The target is cytochrome C biogenesis protein CcdA, from bacteria.

Target sequence: MSKIIVIFVTASSLDEARKIGQTLVEEGLVACCNIVQMVESIFKWQGKLNIEREVLMIFKTREEKFDTVEKRIKQLHSYEVPEIIAIPITQGSKSYLDWVVNQVTA

Starting minibinder sequence: GFEVYFRLLDEAIARGDAREAREVFKALKKDLREERRAARAAGDEAYERELDEVIRQLQRYIDRFIEKFGPEAWDNPEAASGRQQ

Modelled complex:
Amino acid sequence: MSKIIVIFVTASSLDEARKIGQTLVEEGLVACCNIVQMVESIFKWQGKLNIEREVLMIFKTREEKFDTVEKRIKQLHSYEVPEIIAIPITQGSKSYLDWVVNQVTA
Amino acid sequence: GFEVYFRLLDEAIARGDAREAREVFKALKKDLREERRAARAAGDEAYERELDEVIRQLQRYIDRFIEKFGPEAWDNPEAASGRQQ
Repeated sequence: MSKIIVIFVTASSLDEARKIGQTLVEEGLVACCNIVQMVESIFKWQGKLNIEREVLMIFKTREEKFDTVEKRIKQLHSYEVPEIIAIPITQGSKSYLDWVVNQVTA
Repeated sequence: GFEVYFRLLDEAIARGDAREAREVFKALKKDLREERRAARAAGDEAYERELDEVIRQLQRYIDRFIEKFGPEAWDNPEAASGRQQ
């Protein structure tokens, strides 16, 4: 069974997140995209504390798809260096994880 | 505003200059992110909506770039702009 990962990506707006999510699902690169419409991002940039409102995208896909997903997101994203990170799914319902595998192209 | 970037992209893509187009994309993305932060900080919803449309236009130009030069050119534009001397 292929290892399955969750990929987290932040976007500047809901419209951007919808475009990216729809494109990746339609292209078979990810099984699904959940969108959390508002997160606050707190970080230092150039020595200054920043608080930004962003949108969080949560993708599920096969581990071997990460490089292709990352490249595609970078092409679609309004940020030149977007936040794209992944964690493995160590446990999940079998029927759901089987569905994820079946939605992602080989 | 941002129309100058799109004119520069039109010109670079027409010339087959993937390297120049990528540099314009980088500058455009940087300015767009800065303007969007400012619009949100000021609560300027109308300007924020205008910037959302700029993001959509940016995505269309990226699609044109990839159609012209291939997807590998986004990370390696010199390979798409043809051979070196």

All structures and binding changes here are a model's predictions, not measurements.

## Trial 1: Q59F/P71L

When Q59F/P71L is introduced into the starting design, our first reference, predicted binding declines. Binder Gln59, on helix 3, hydrogen-bonds to the backbone of target Leu76, while binder Pro71 only grazes target Gln75. Phenylalanine cannot make that bond, which may matter, but the variant has no reliable placement and either mutation could be responsible.

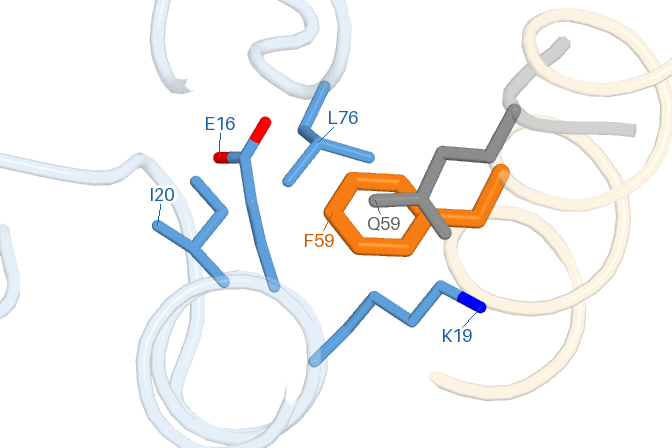
Q59F near target Glu16, Lys19, Ile20 and Leu76, with the old side chain gray, the new one orange and target residues blue. Here and below, any dashes link polar atoms that lie close in one sampled model; only those that persist from model to model count as bonds in the text.

## Trial 2: E72K

Under E72K, computed affinity moves downward. Binder Glu72, on helix 4, lies just within reach of target Lys71. Reversing its charge plausibly turns attraction into repulsion, though the variant's position is too uncertain to confirm this.

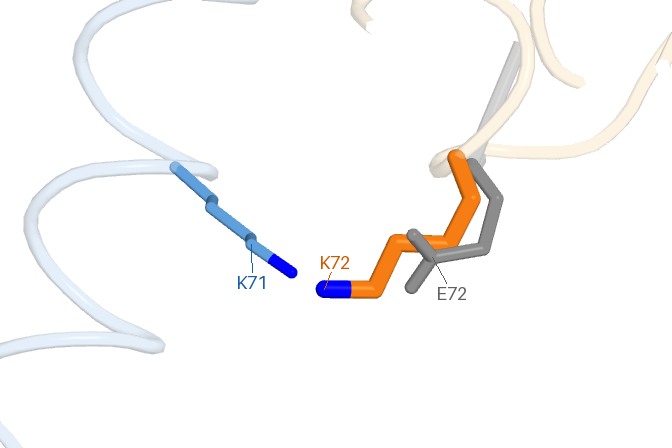
E72K beside target Lys71, with the variant laid onto the reference pose.

## Trial 3: Q57L

Q57L yields a tighter predicted binder, which becomes the reference. Neither side chain holds a steady contact with the target, and binder Lys29 loses its hydrogen bond to the backbone of target Lys74. The contacts do not explain the gain; leucine's preference for helices may help.

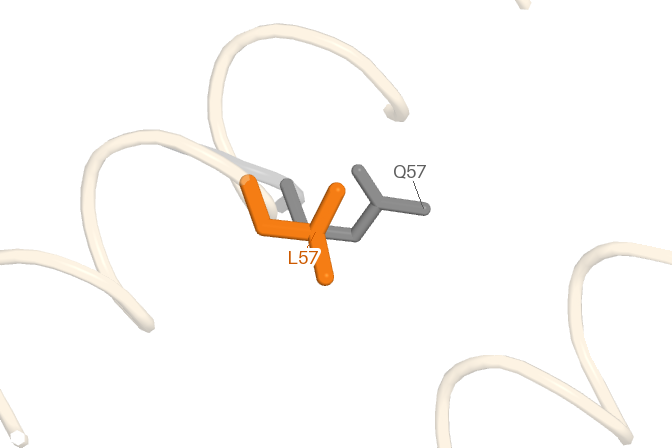
Q57L, with no target residue close enough to draw.

## Trial 4: Q59H

By the model's reckoning, the Q59H variant binds more weakly than the reference. Binder Gln59 now rests against target Lys19, and replacing it leaves the model unsure how the proteins meet. A rigid ring may fit these particular surroundings less well than a flexible amide.

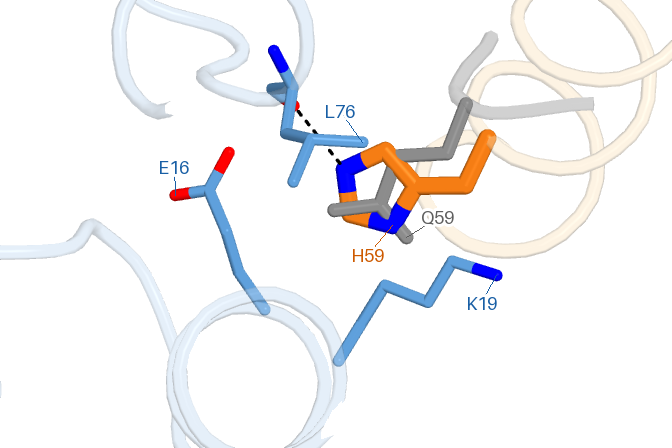
Q59H near target Glu16, Lys19 and Leu76.

## Trial 5: Q59H/D75E

Q59H/D75E seems to diminish predicted affinity sharply. In the reference, binder Gln59 meets target Lys19 and binder Asp75 brushes target Lys71; the variant gives no dependable complex. The drop exceeds that of Q59H alone, suggesting that the longer acid adds a cost, at least alongside histidine.

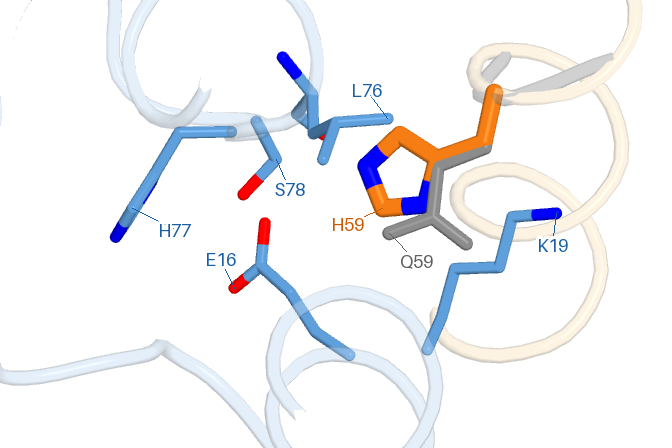
Q59H, overlaid on the reference pose, near target Lys19, Leu76 and Ser78.

## Trial 6: I55F/R56Y/I62V

When I55F/R56Y/I62V enters the reference, modelled binding improves, and all three mutations are carried forward. Binder Phe55 keeps isoleucine's contacts with target Glu16 and Ser78 and adds Lys19. Binder Tyr56 lies against target Asp15, replacing arginine's salt bridge, while the smaller Val62 still reaches target Gln75.

Elsewhere, binder Gln59 settles against target Leu76, binder Lys29 loses target Glu80, and binder Leu58 eases away from target Ser78. This trial alone cannot apportion the credit.

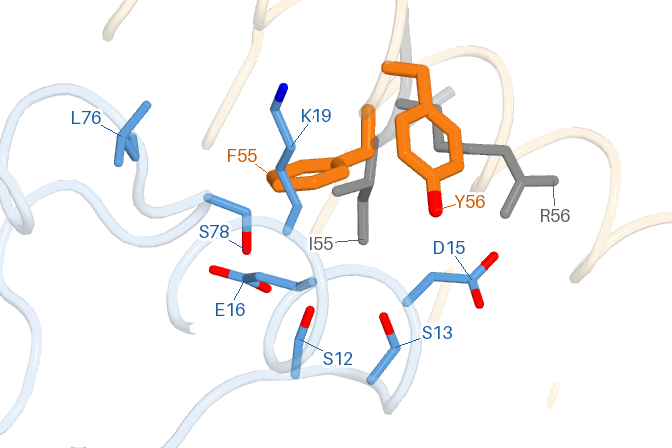
I55F and R56Y near target Asp15, Glu16, Lys19 and Ser78.

## Trial 7: K29L

Under K29L, predicted affinity falls steeply. Binder Lys29, on helix 2, hydrogen-bonds to the backbone of target His77 and leans on Ser78. Leucine offers hydrocarbon but no side-chain donor, a likely reason the model can no longer place the binder with confidence.

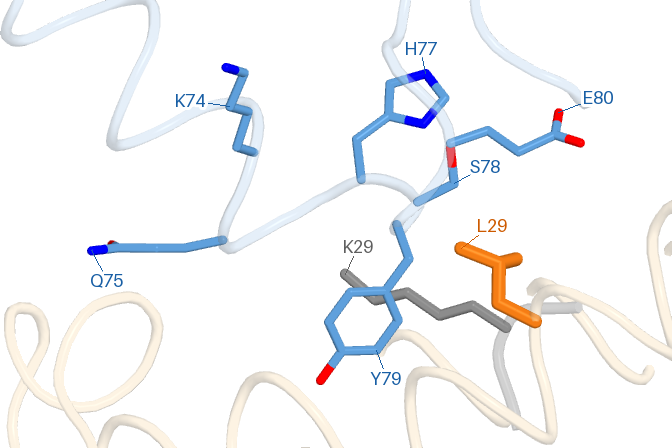
K29L beside the target stretch from Lys74 to Glu80.

## Trial 8: F55I

F55I, a reversion, yields a tighter binder in the model and becomes the reference. Binder Ile55 retains target Glu16 and Ser78 but gives up Lys19. Binder Tyr56 shifts from target Asp15 to Lys19, which binder Gln59 releases. Binder Asp52 gains a hydrogen bond to target Ser13, and binder Asp63 a salt bridge to target Arg72.

The smaller side chain may let helix 3 seat better. Trial 6's gain therefore probably comes from R56Y, I62V or both: a favorable group can hide an unfavorable member.

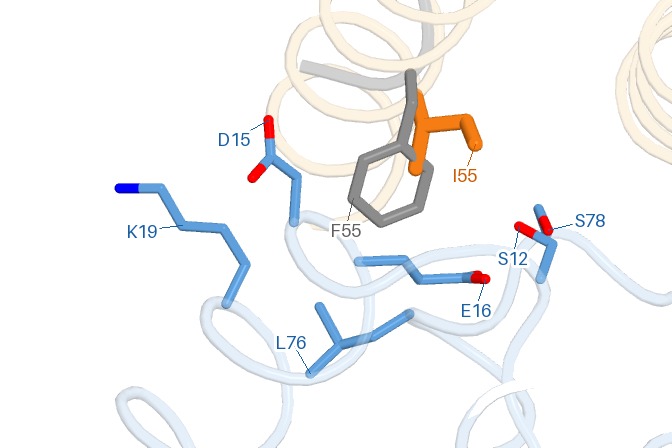
F55I near target Glu16, Lys19 and Ser78.

## Trial 9: R36S

The model rates the R36S variant a weaker binder than the reference. Binder Arg36 reaches target Ser12, whereas serine, apparently too short, finds no lasting partner. Renewed packing of binder Leu58 against target Ser78 does not make up the difference.

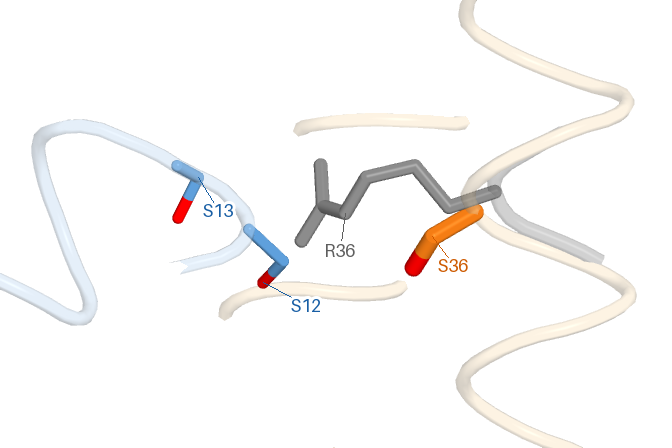
R36S near target Ser12 and Ser13.

## Trial 10: R40K

R40K seems to leave computed affinity intact, and the reference stays. Like binder Arg40, lysine hydrogen-bonds to the backbones of target Ser12 and Arg53. It sheds both packing against Arg53 and proximity to that residue's positive charge, effects that may cancel.

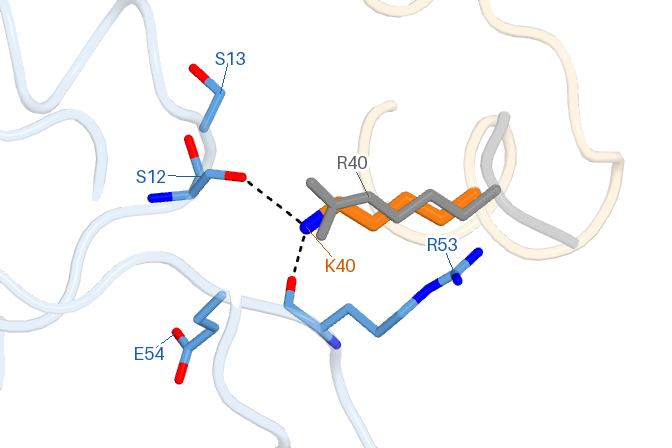
R40K near target Ser12, Ser13, Arg53 and Glu54.

## Trial 11: I66V/Q84N

With I66V/Q84N, predicted binding holds steady, and neither mutation is kept. Binder Ile66 sits against target Gln75, which valine only skims, while binder Lys29 gains a hydrogen bond to that residue's backbone. Binder position 84, in a loop, has no stable contact either way. A little lost packing appears tolerable here.

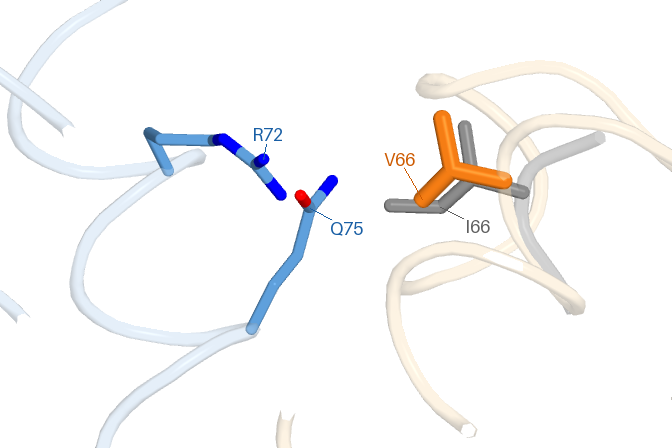
I66V near target Arg72 and Gln75.

## Trial 12: Q59D

Under Q59D, modelled affinity drops a long way. Binder Gln59 nestles against target Leu76 and hydrogen-bonds to its backbone. Aspartate is shorter, charged and unable to donate to a backbone carbonyl, which may explain why no convincing complex emerges.

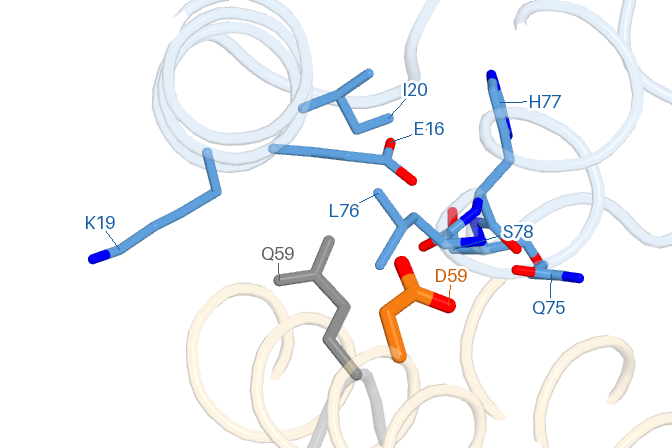
Q59D, overlaid on the reference pose, near target Glu16, Lys19 and Leu76.

## Trial 13: L58M/Q59H

L58M/Q59H yields a tighter predicted binder and becomes the reference. Binder His59 preserves glutamine's packing and backbone hydrogen bond at target Leu76. Binder Met58 lightly touches target Leu76, His77 and Ser78, where leucine grazes only Ser78, and binder Arg36 gains a hydrogen bond to target Ser12.

Recall that histidine fares poorly in trials 4 and 5. Its value evidently depends on context: the flexible methionine, the intervening R56Y/I62V, or both may accommodate it.

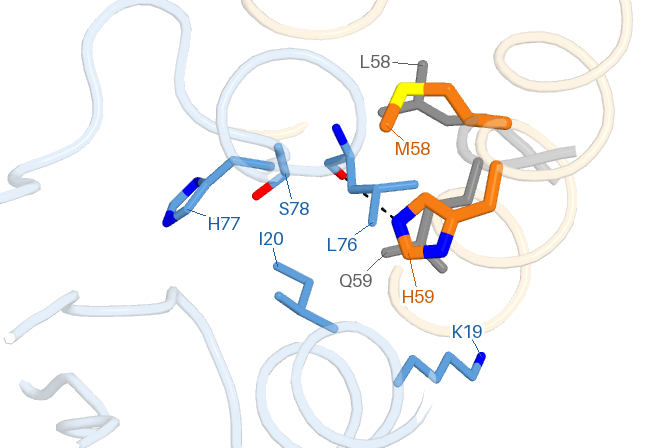
L58M and Q59H near target Lys19, Leu76, His77 and Ser78.

## Trial 14: K29Y/E53T/H59S

By the model's reckoning, K29Y/E53T/H59S makes a far weaker binder. In the reference, binder Lys29 bonds to the backbones of target Lys74, Gln75 and His77, binder His59 bonds to target Leu76, and binder Glu53 just reaches target Lys19. The variant's placement is unresolved. Disrupted backbone bonding is a plausible cause, but no single mutation can be blamed.

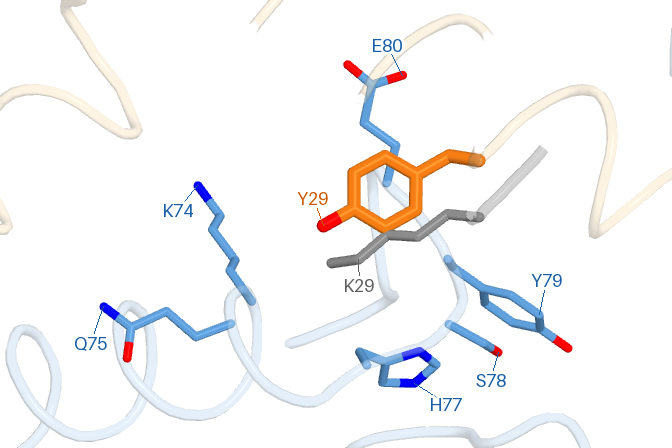
K29Y beside the target stretch from Lys74 to Glu80.

## Trial 15: E48D

E48D seems to enhance predicted affinity and is carried forward. Neither acid engages the target consistently, and binder Ile55 loses its packing against target Glu16, so the contacts leave this gain unexplained.

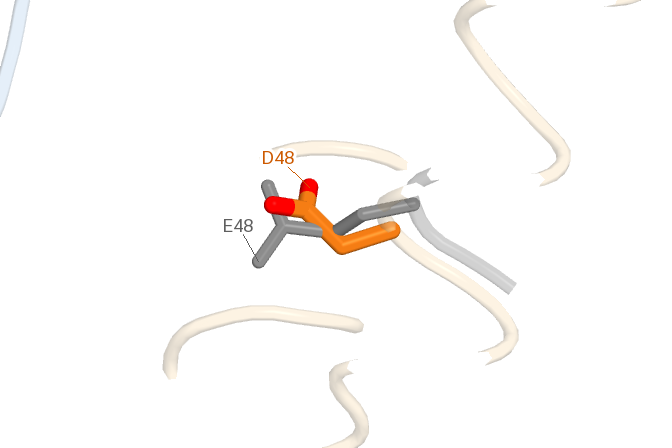
E48D, with no target residue near enough to show.

## Trial 16: R36E/I66Y

When R36E/I66Y is introduced, computed binding declines severely. Binder Arg36 hydrogen-bonds to target Ser12, and binder Ile66 rests on target Gln75. Glutamate removes a donor and reverses the charge, while tyrosine may crowd its neighbors. Either could matter, and the variant's geometry is too doubtful to interpret.

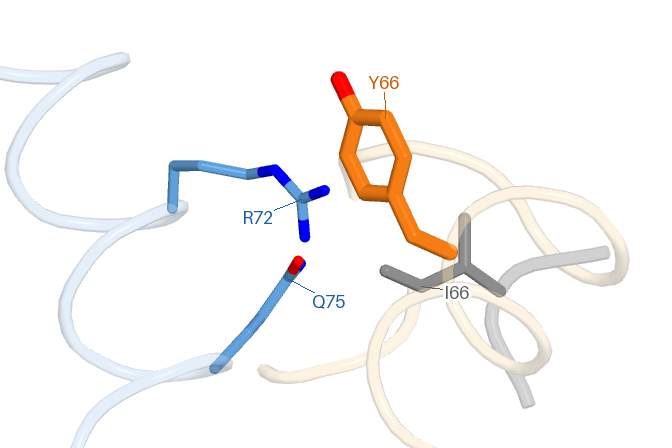
I66Y near target Arg72 and Gln75.

## What the predictions favor

The best design is that of trial 15, carrying E48D/R56Y/Q57L/L58M/Q59H/I62V. It is predicted to bind far better than the start, with a confidently modelled interface.

Final sequence: GFEVYFRLLDEAIARGDAREAREVFKALKKDLREERRAARAAGDEAYDRELDEVIYLMHRYVDRFIEKFGPEAWDNPEAASGRQQ

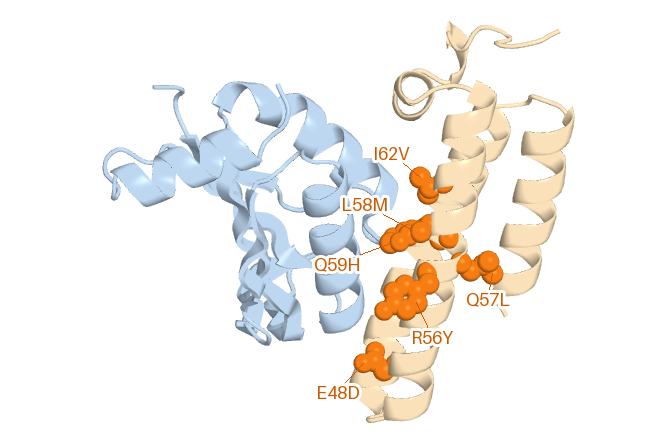
The final complex, with the target pale blue, the binder pale orange and side chains that differ from the start as orange spheres.

On binder helix 2, the predictions favor long, positive hydrogen-bond donors. Lys29 reaches the backbone of target Lys74 and His77, Arg36 reaches target Ser12, and either arginine or lysine at 40 serves the backbone of target Ser12 and Arg53. Binder Arg22 and Arg37, untested here, form salt bridges with target Glu80 and Glu52.

On helix 3, they favor moderately sized hydrophobic side chains: isoleucine over phenylalanine at 55, against target Ser78, and valine at 62 with isoleucine or valine at 66, beside target Gln75. Binder Tyr56 covers target Asp15 and Lys19, though its contribution is never separated from Val62's. Binder position 59 appears to need both packing and a hydrogen bond at target Leu76, from glutamine or, in the final surroundings with Met58, histidine. Binder acids Asp63, Glu72 and Asp75 complement target Arg72, Lys71 and Lys74.

The predictions argue against leucine at binder position 29, serine at 36, aspartate at 59 and lysine at 72. They also reward Leu57 and Asp48, which have no steady target contact, so positions outside the interface deserve attention too.